Designing a minibinder against a Planococcus TMhelix containing protein

The surface covered by the binder was mostly helical, formed by two stretches of the target chain and a short loop, with greasy and aromatic side chains set among polar and charged ones. The target was a TMhelix containing protein from Planococcus, possibly just one domain of it, and the binder was a minibinder of 93 residues. All structures and binding effects here were inferred by computation, and none was observed in an experiment.

Target sequence: MPDKGDDLSMFKTVEQNTKDIEAIKLTLKTHSEQMEALKENATKLESTVTFENRETRAIVTQQVDKLYGLVEKAMGFRTESSSQEHELKMLRWNTLSNVFLKISGSVVALASSGGVIYYVIVEMTK

Starting binder sequence: SPLSFLFGGASPSFRRAAIDIGRALQRALAENLSPEETAERMIRTAREHLRRAGRNEEALRIAERYLAQLRYDYLNDDRIGVFIAMPNISRLV

A model of the two together, with the target as the first chain:
């Protein structure tokens, strides 16, 4: 009969290596599933942000157009010349940046789309 | 509301990035920089915040799409697009 001591030692080594290989395969599968989930979550987040931005754009456009009309009237600008056009463009960008900064620096939550108009009017009358 | 969606739940890192990007716009306007230089100032500021946040490669790739949109909207005089893009970029920080 073959030497059972040598055969048993080799059999235990093969058994342990088989267990280690199966553990490695399971870990690789788990990591692969985690990576796929991360990719899917990133894609879903991007798609959600893109979709909501379209709806937000429509509402914000309406309110900002009202705001610019009020600011332009209060500042007495006319739109008849290219130099007035440049001044109006600069006014619009400066007004936008001021509104953006005030909202970004505030801890007060705005309850509605109309809150931007009130906030800017208050700021302009200081 | 749309403004609550854009600015709601703002973290300190979000607020710092948003303020810095808005200030970069104001300073560039006060310096009478070209539209191209103004957009580059805002984008450089945003990239500095994203880099400091330690974002992974996938997140940075997504952020670059939003930065390209910010540049496009500014260069096309799309004030609403820029107004929406700035907080959206800041939220990625």
């Amino acid at each position: 009969m073959p030497d059972k001591g040598d055969d048993l030692s080799m059999f235990k080594t093969v058994e342990q290596n088989t267990k280690d290989i199966e553990a490695i395969k399971l870990t690789l599968k788990t990591h692969s599933e985690q990576m796929e989930a991360l990719k899917e979550n990133a894609t879903k987040l991007e798609s959600t942000v893109t979709f909501e931005n379209r709806e937000t754009r429509a509402i914000v456009t309406q309110q900002v157009d009202k705001l610019y009309g009020l600011v332009e009237k209060a500042m007495g600008f006319r739109t008849e010349s290219s130099s007035q056009e440049h001044e109006l463009k600069m006014l619009r960008w400066n007004t936008l940046s001021n509104v953006f900064l005030k909202i970004s620096g505030s801890v007060v939550a705005l309850a509605s789309s109309g809150g931007v108009i009130y906030y800017v009017i208050v700021e302009m009358t200081k | 509301s749309p403004l609550s969606f854009l600015f709601g739940g703002a973290s300190p890192s979000f607020r710092r990035a948003a303020i810095d990007i808005g200030r970069a716009l104001q300073r560039a306007l006060a310096e009478n920089l070209s539209p191209e230089e103004t957009a580059e100032r805002m984008i450089r500021t945003a990239r500095e915040h994203l880099r400091r946040a330690g974002r992974n490669e996938e997140a940075l790739r997504i952020a670059e799409r939003y930065l390209a949109q910010l540049r496009y909207d500014y260069l096309n005089d799309d004030r609403i697009g820029v107004f929406i893009a700035m907080p959206n970029i800041s939220r990625l920080v």

Each trial made one or more substitutions in the incumbent, meaning the best design up to that point, and was judged against it. The starting design could not be placed on the target with confidence.

Trial 1 made R79L+I80H in the binder's fifth helix, where neither Arg79 nor Ile80 had contacts that could be trusted. The predicted outcome was a loss of binding to the target. The variant had no reliable placement either, and the blame could not be divided between the two substitutions.

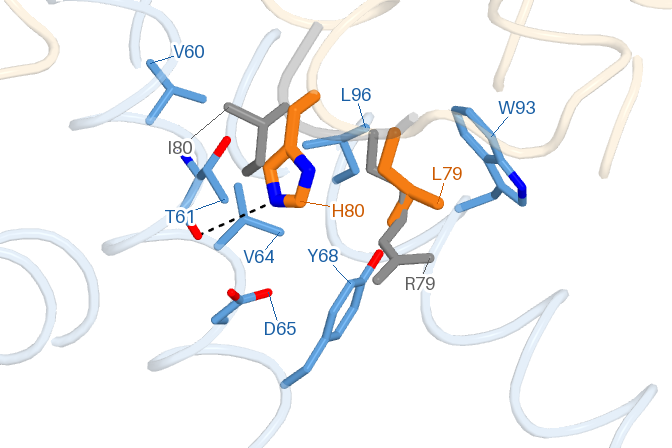
R79L+I80H near target Val60, Val64, Tyr68 and Trp93, with old side chains in gray, new ones in orange and target residues in blue. Each close-up shows one of several predicted models, with close polar atoms joined by dashes; the text follows the consensus of the predictions, so the two can differ.

Trial 2 made A18L, enlarging an alanine in the second helix whose partners were unknown. Next to the incumbent, the variant was predicted to bind worse. Leucine may have been too bulky, but its position against the target was too uncertain to tell.

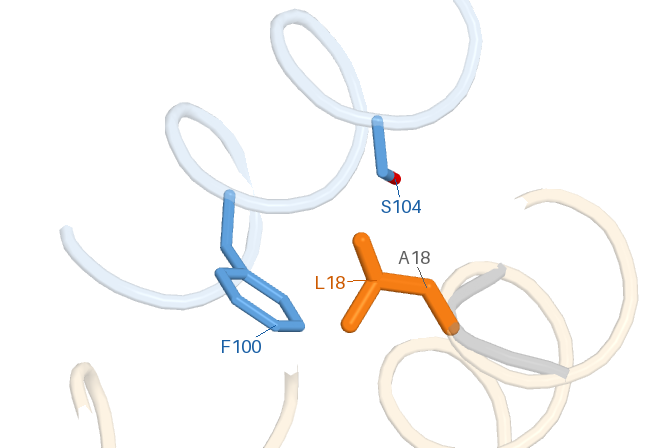
A18L near target Phe100 and Ser104, with the old binder laid onto the new pose.

Trial 3 made R79P, again at an arginine with no established contacts. Following this substitution, the binder was expected to bind more weakly. The complex remained ill defined and offered no explanation.

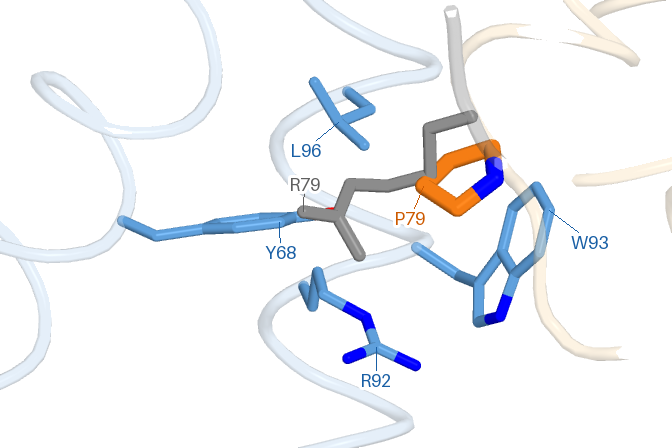
R79P with target Tyr68, Arg92, Trp93 and Leu96.

Trial 4 made I62L in the fourth helix, where the isoleucine had no known partner. Predicted affinity was essentially unchanged. The two side chains are similar in size and greasiness, and the swap left both the uncertain placement and the incumbent as they were.

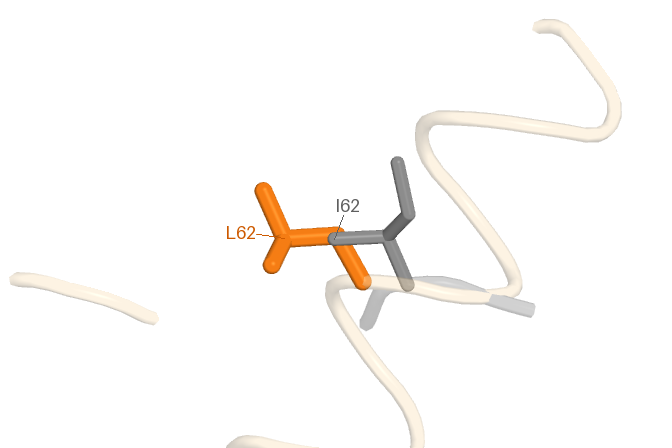
I62L, with the old binder laid onto the new pose and no target residue near enough to draw.

Trial 5 made F83I, replacing a fifth-helix aromatic ring whose contacts were also unsettled. Modelled binding trailed that of the incumbent. Isoleucine is shorter and branches close to the backbone, which may have mattered, though no dependable structure supported that idea.

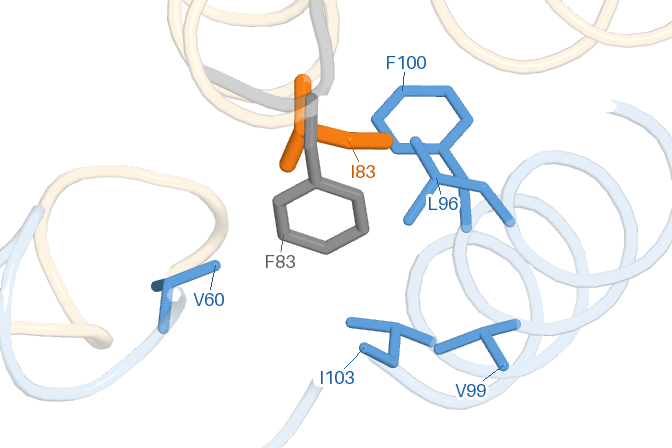
F83I among target Val60, Leu96, Val99, Phe100 and Ile103.

Trial 6 made A18F+M86V, enlarging one side chain and shortening another, neither with assigned contacts. The computed outcome was a loss of binding. The variant still lacked a trustworthy pose, and either substitution could have been responsible.

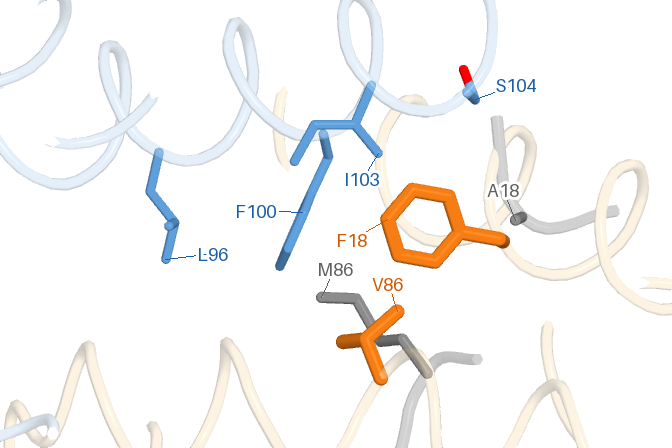
A18F+M86V near target Leu96, Phe100, Ile103 and Ser104.

Trial 7 made I80V, trimming one carbon from an isoleucine with no defined partners. Next to the incumbent, this variant was predicted to bind better, and it took over. The binder now had a credible pose, with Val80 nestled against target Arg57, Val60, Thr61 and Val64. A compact hydrophobic side chain probably fitted this helical face more easily than the longer isoleucine or the polar histidine tried earlier.

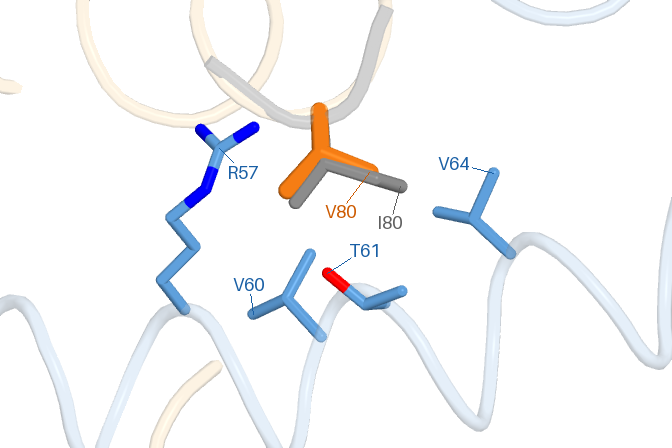
I80V against target Arg57, Val60, Thr61 and Val64.

Trial 8 made A18L+R79P on the new incumbent. Binder Ala18 rested against target Phe100, while binder Arg79 lay along target Tyr68, Arg92, Trp93 and Leu96, close to the like charge of Arg92. Following the pair, the binder was predicted to bind more weakly. Its pose became uncertain again. Leucine might have crowded Phe100, but this trial could not separate its effect from the proline's.

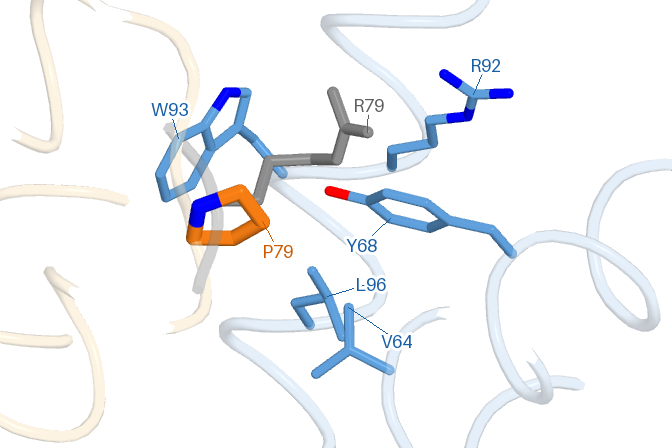
R79P with target Val64, Tyr68, Arg92, Trp93 and Leu96.

Trial 9 made S4A in the first helix, where the serine only grazed target Leu110. Expected affinity stayed about the same, and the substitution was not kept. Ala4 made no lasting contact, which suggested that the serine's hydroxyl had contributed little.

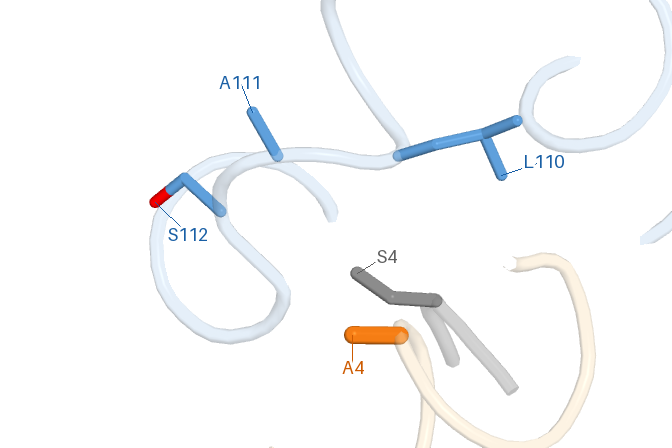
S4A near target Leu110, Ala111 and Ser112.

Trial 10 made Y74W in the fourth helix, where the tyrosine leaned on target Trp93. Predicted binding fell far behind that of the incumbent. The variant could no longer be placed reliably. Tryptophan's larger double ring may not have fitted beside Trp93, or it may have disturbed the binder's own fold.

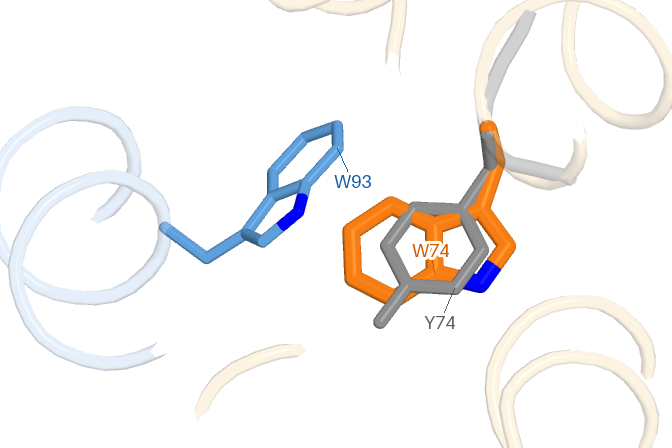
Y74W beside target Trp93, with the variant laid onto the earlier design's pose.

Trial 11 made R55L at a loop arginine that had no persistent contact with the target. The predicted outcome was a gain in binding, and the variant became the incumbent. Leu55 did not engage the target either, and a salt bridge between binder Arg65 and target Glu46 disappeared. The contacts did not explain the gain.

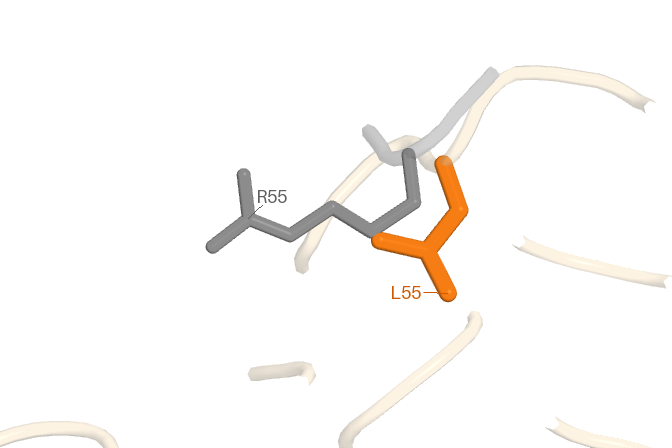
R55L, with no target residue close enough to be drawn.

Trial 12 made P2E+R79Y. Binder Pro2 touched target Gln63, and binder Arg79 hydrogen-bonded to target Tyr68 while also lying against Arg92, Trp93 and Leu96. Next to the incumbent, the variant was computed to bind far worse. Glu2 formed a hydrogen bond to Gln63, and Tyr79 met Tyr68, Arg92 and Trp93, but the whole binder shifted. Its Asp77 traded a hydrogen bond to target Trp93 for a salt bridge with Lys89, and its Ile19 and Arg23 both let go of target Ser106. The new polar contacts apparently did not repay that displacement, which either substitution could have caused.

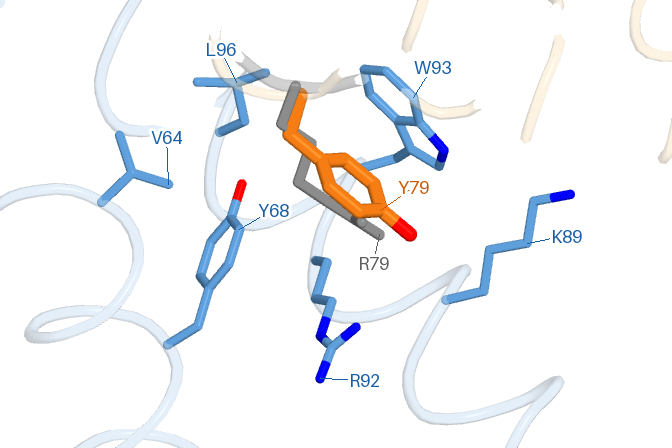
R79Y among target Val64, Tyr68, Lys89, Arg92, Trp93 and Leu96.

Trial 13 made A18F+I19E in the second helix. Ala18 sat against target Phe100, and Ile19 against target Leu101 and Ser106. Following these substitutions, the binder was predicted to bind far more weakly. No dependable pose remained. A large ring in alanine's space and a charge beside Leu101 were both plausible causes. Every variant that enlarged Ala18 had fared worse, although only trial 2 tested that alone.

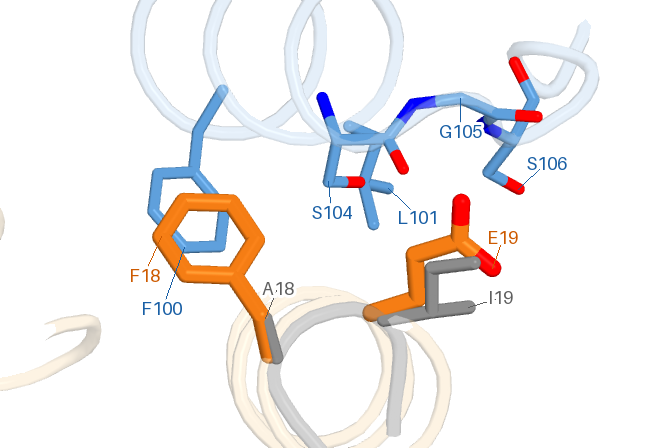
A18F+I19E near target Phe100, Leu101, Ser104 and Ser106, with the variant laid onto the earlier design's pose.

Trial 14 made R79P on the incumbent carrying I80V and R55L. Arg79 still held its hydrogen bond to target Tyr68 and its contacts with Arg92, Trp93 and Leu96. Predicted affinity improved, and the proline was carried forward. Pro79 tucked against target Val64, Tyr68 and Trp93, while binder Gln26 lost its contacts with target Ser97 and Leu101. Proline suits the start of a helix, where this one sat, and it removed a positive charge near target Arg92. Those benefits seemed to depend on the background, since the same substitution had hurt the starting design in trial 3. The loss in trial 8 now looked more likely to have come from A18L, though that variant also lacked R55L.

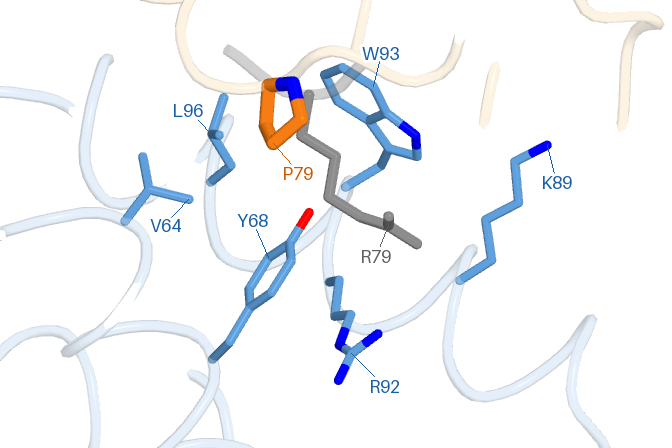
R79P with target Val64, Tyr68, Lys89, Arg92, Trp93 and Leu96.

Trial 15 made L29R+I62Y. Binder Leu29 lay against target Met90, Trp93 and Asn94, and binder Ile62 against target Leu45. Modelled binding trailed far behind that of the incumbent. Confidence in the pose was lost. Putting a charge into one largely greasy contact and a bulky ring into another could each have done harm, and neither was tested alone.

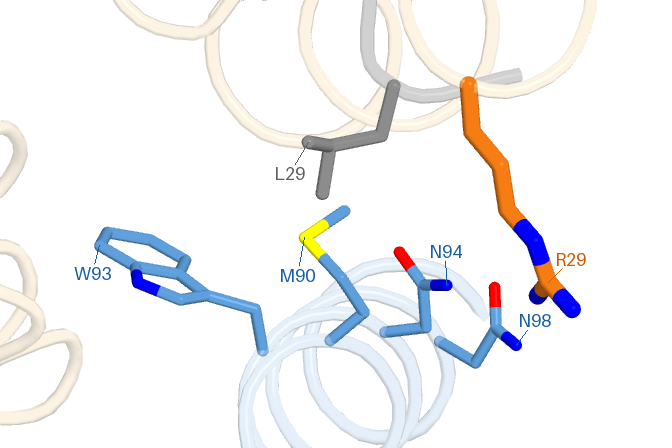
L29R near target Met90, Trp93, Asn94 and Asn98.

Trial 16 made E40D+F83M. Glu40, in the third helix, had no stable contact with the target, whereas Phe83 pressed against target Val60, Leu96, Val99 and Phe100. The predicted outcome was a gain in binding, and both substitutions were kept. Asp40 also stayed clear of the target, and Met83 retained Val60, Leu96 and Phe100 while giving up Val99. A long, flexible methionine may have adapted to this hydrophobic patch better than a rigid ring or the short isoleucine of trial 5. Still, the gain belonged to the pair, since neither substitution was isolated.

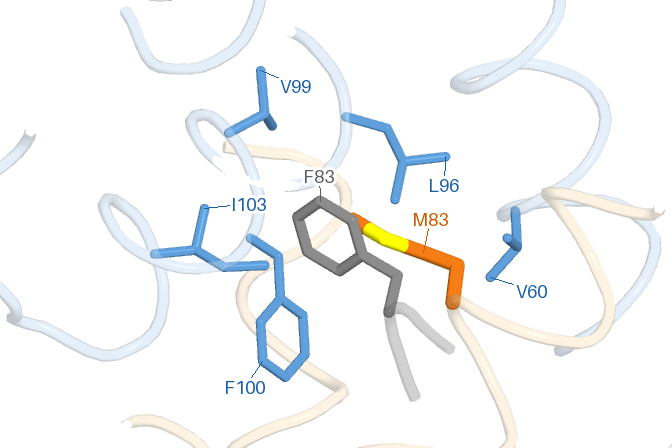
F83M among target Val60, Leu96, Val99, Phe100 and Ile103.

That variant was the best design overall. It carried E40D+R55L+R79P+I80V+F83M, had a confidently modelled interface, and was predicted to bind far better than the starting design.

Final binder sequence: SPLSFLFGGASPSFRRAAIDIGRALQRALAENLSPEETADRMIRTAREHLRRAGLNEEALRIAERYLAQLRYDYLNDDPVGVMIAMPNISRLV

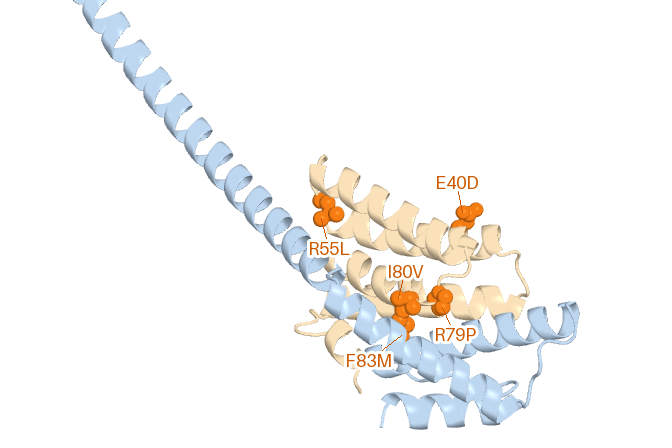
The whole final complex, with the target in pale blue, the binder in pale orange and side chains that differ from the start as orange spheres.

Taken together, the predictions favored a hydrophobic fifth helix laid across target Val60, Val64, Tyr68, Trp93, Leu96 and Phe100. That meant a compact valine at binder position 80, proline at 79 once the pose was established, and, less certainly, methionine at 83. Around these, the preferred binder kept a small Ala18 against target Phe100, Tyr74 against Trp93, and greasy side chains at 19, 29 and 62. Polar contacts completed the modelled interface, including binder Asp78 with target Arg57, Asp77 with Trp93 and Arg23 with Ser106, although these binder residues were never varied.

The predictions argued against extra bulk at binder positions 18 and 74. More tentatively, because the evidence came from paired substitutions, they disfavored charges at 19 and 29 and tyrosine at 62 or 79. On the whole they favored close-fitting nonpolar side chains over larger rings or new charges at this target's greasy patches.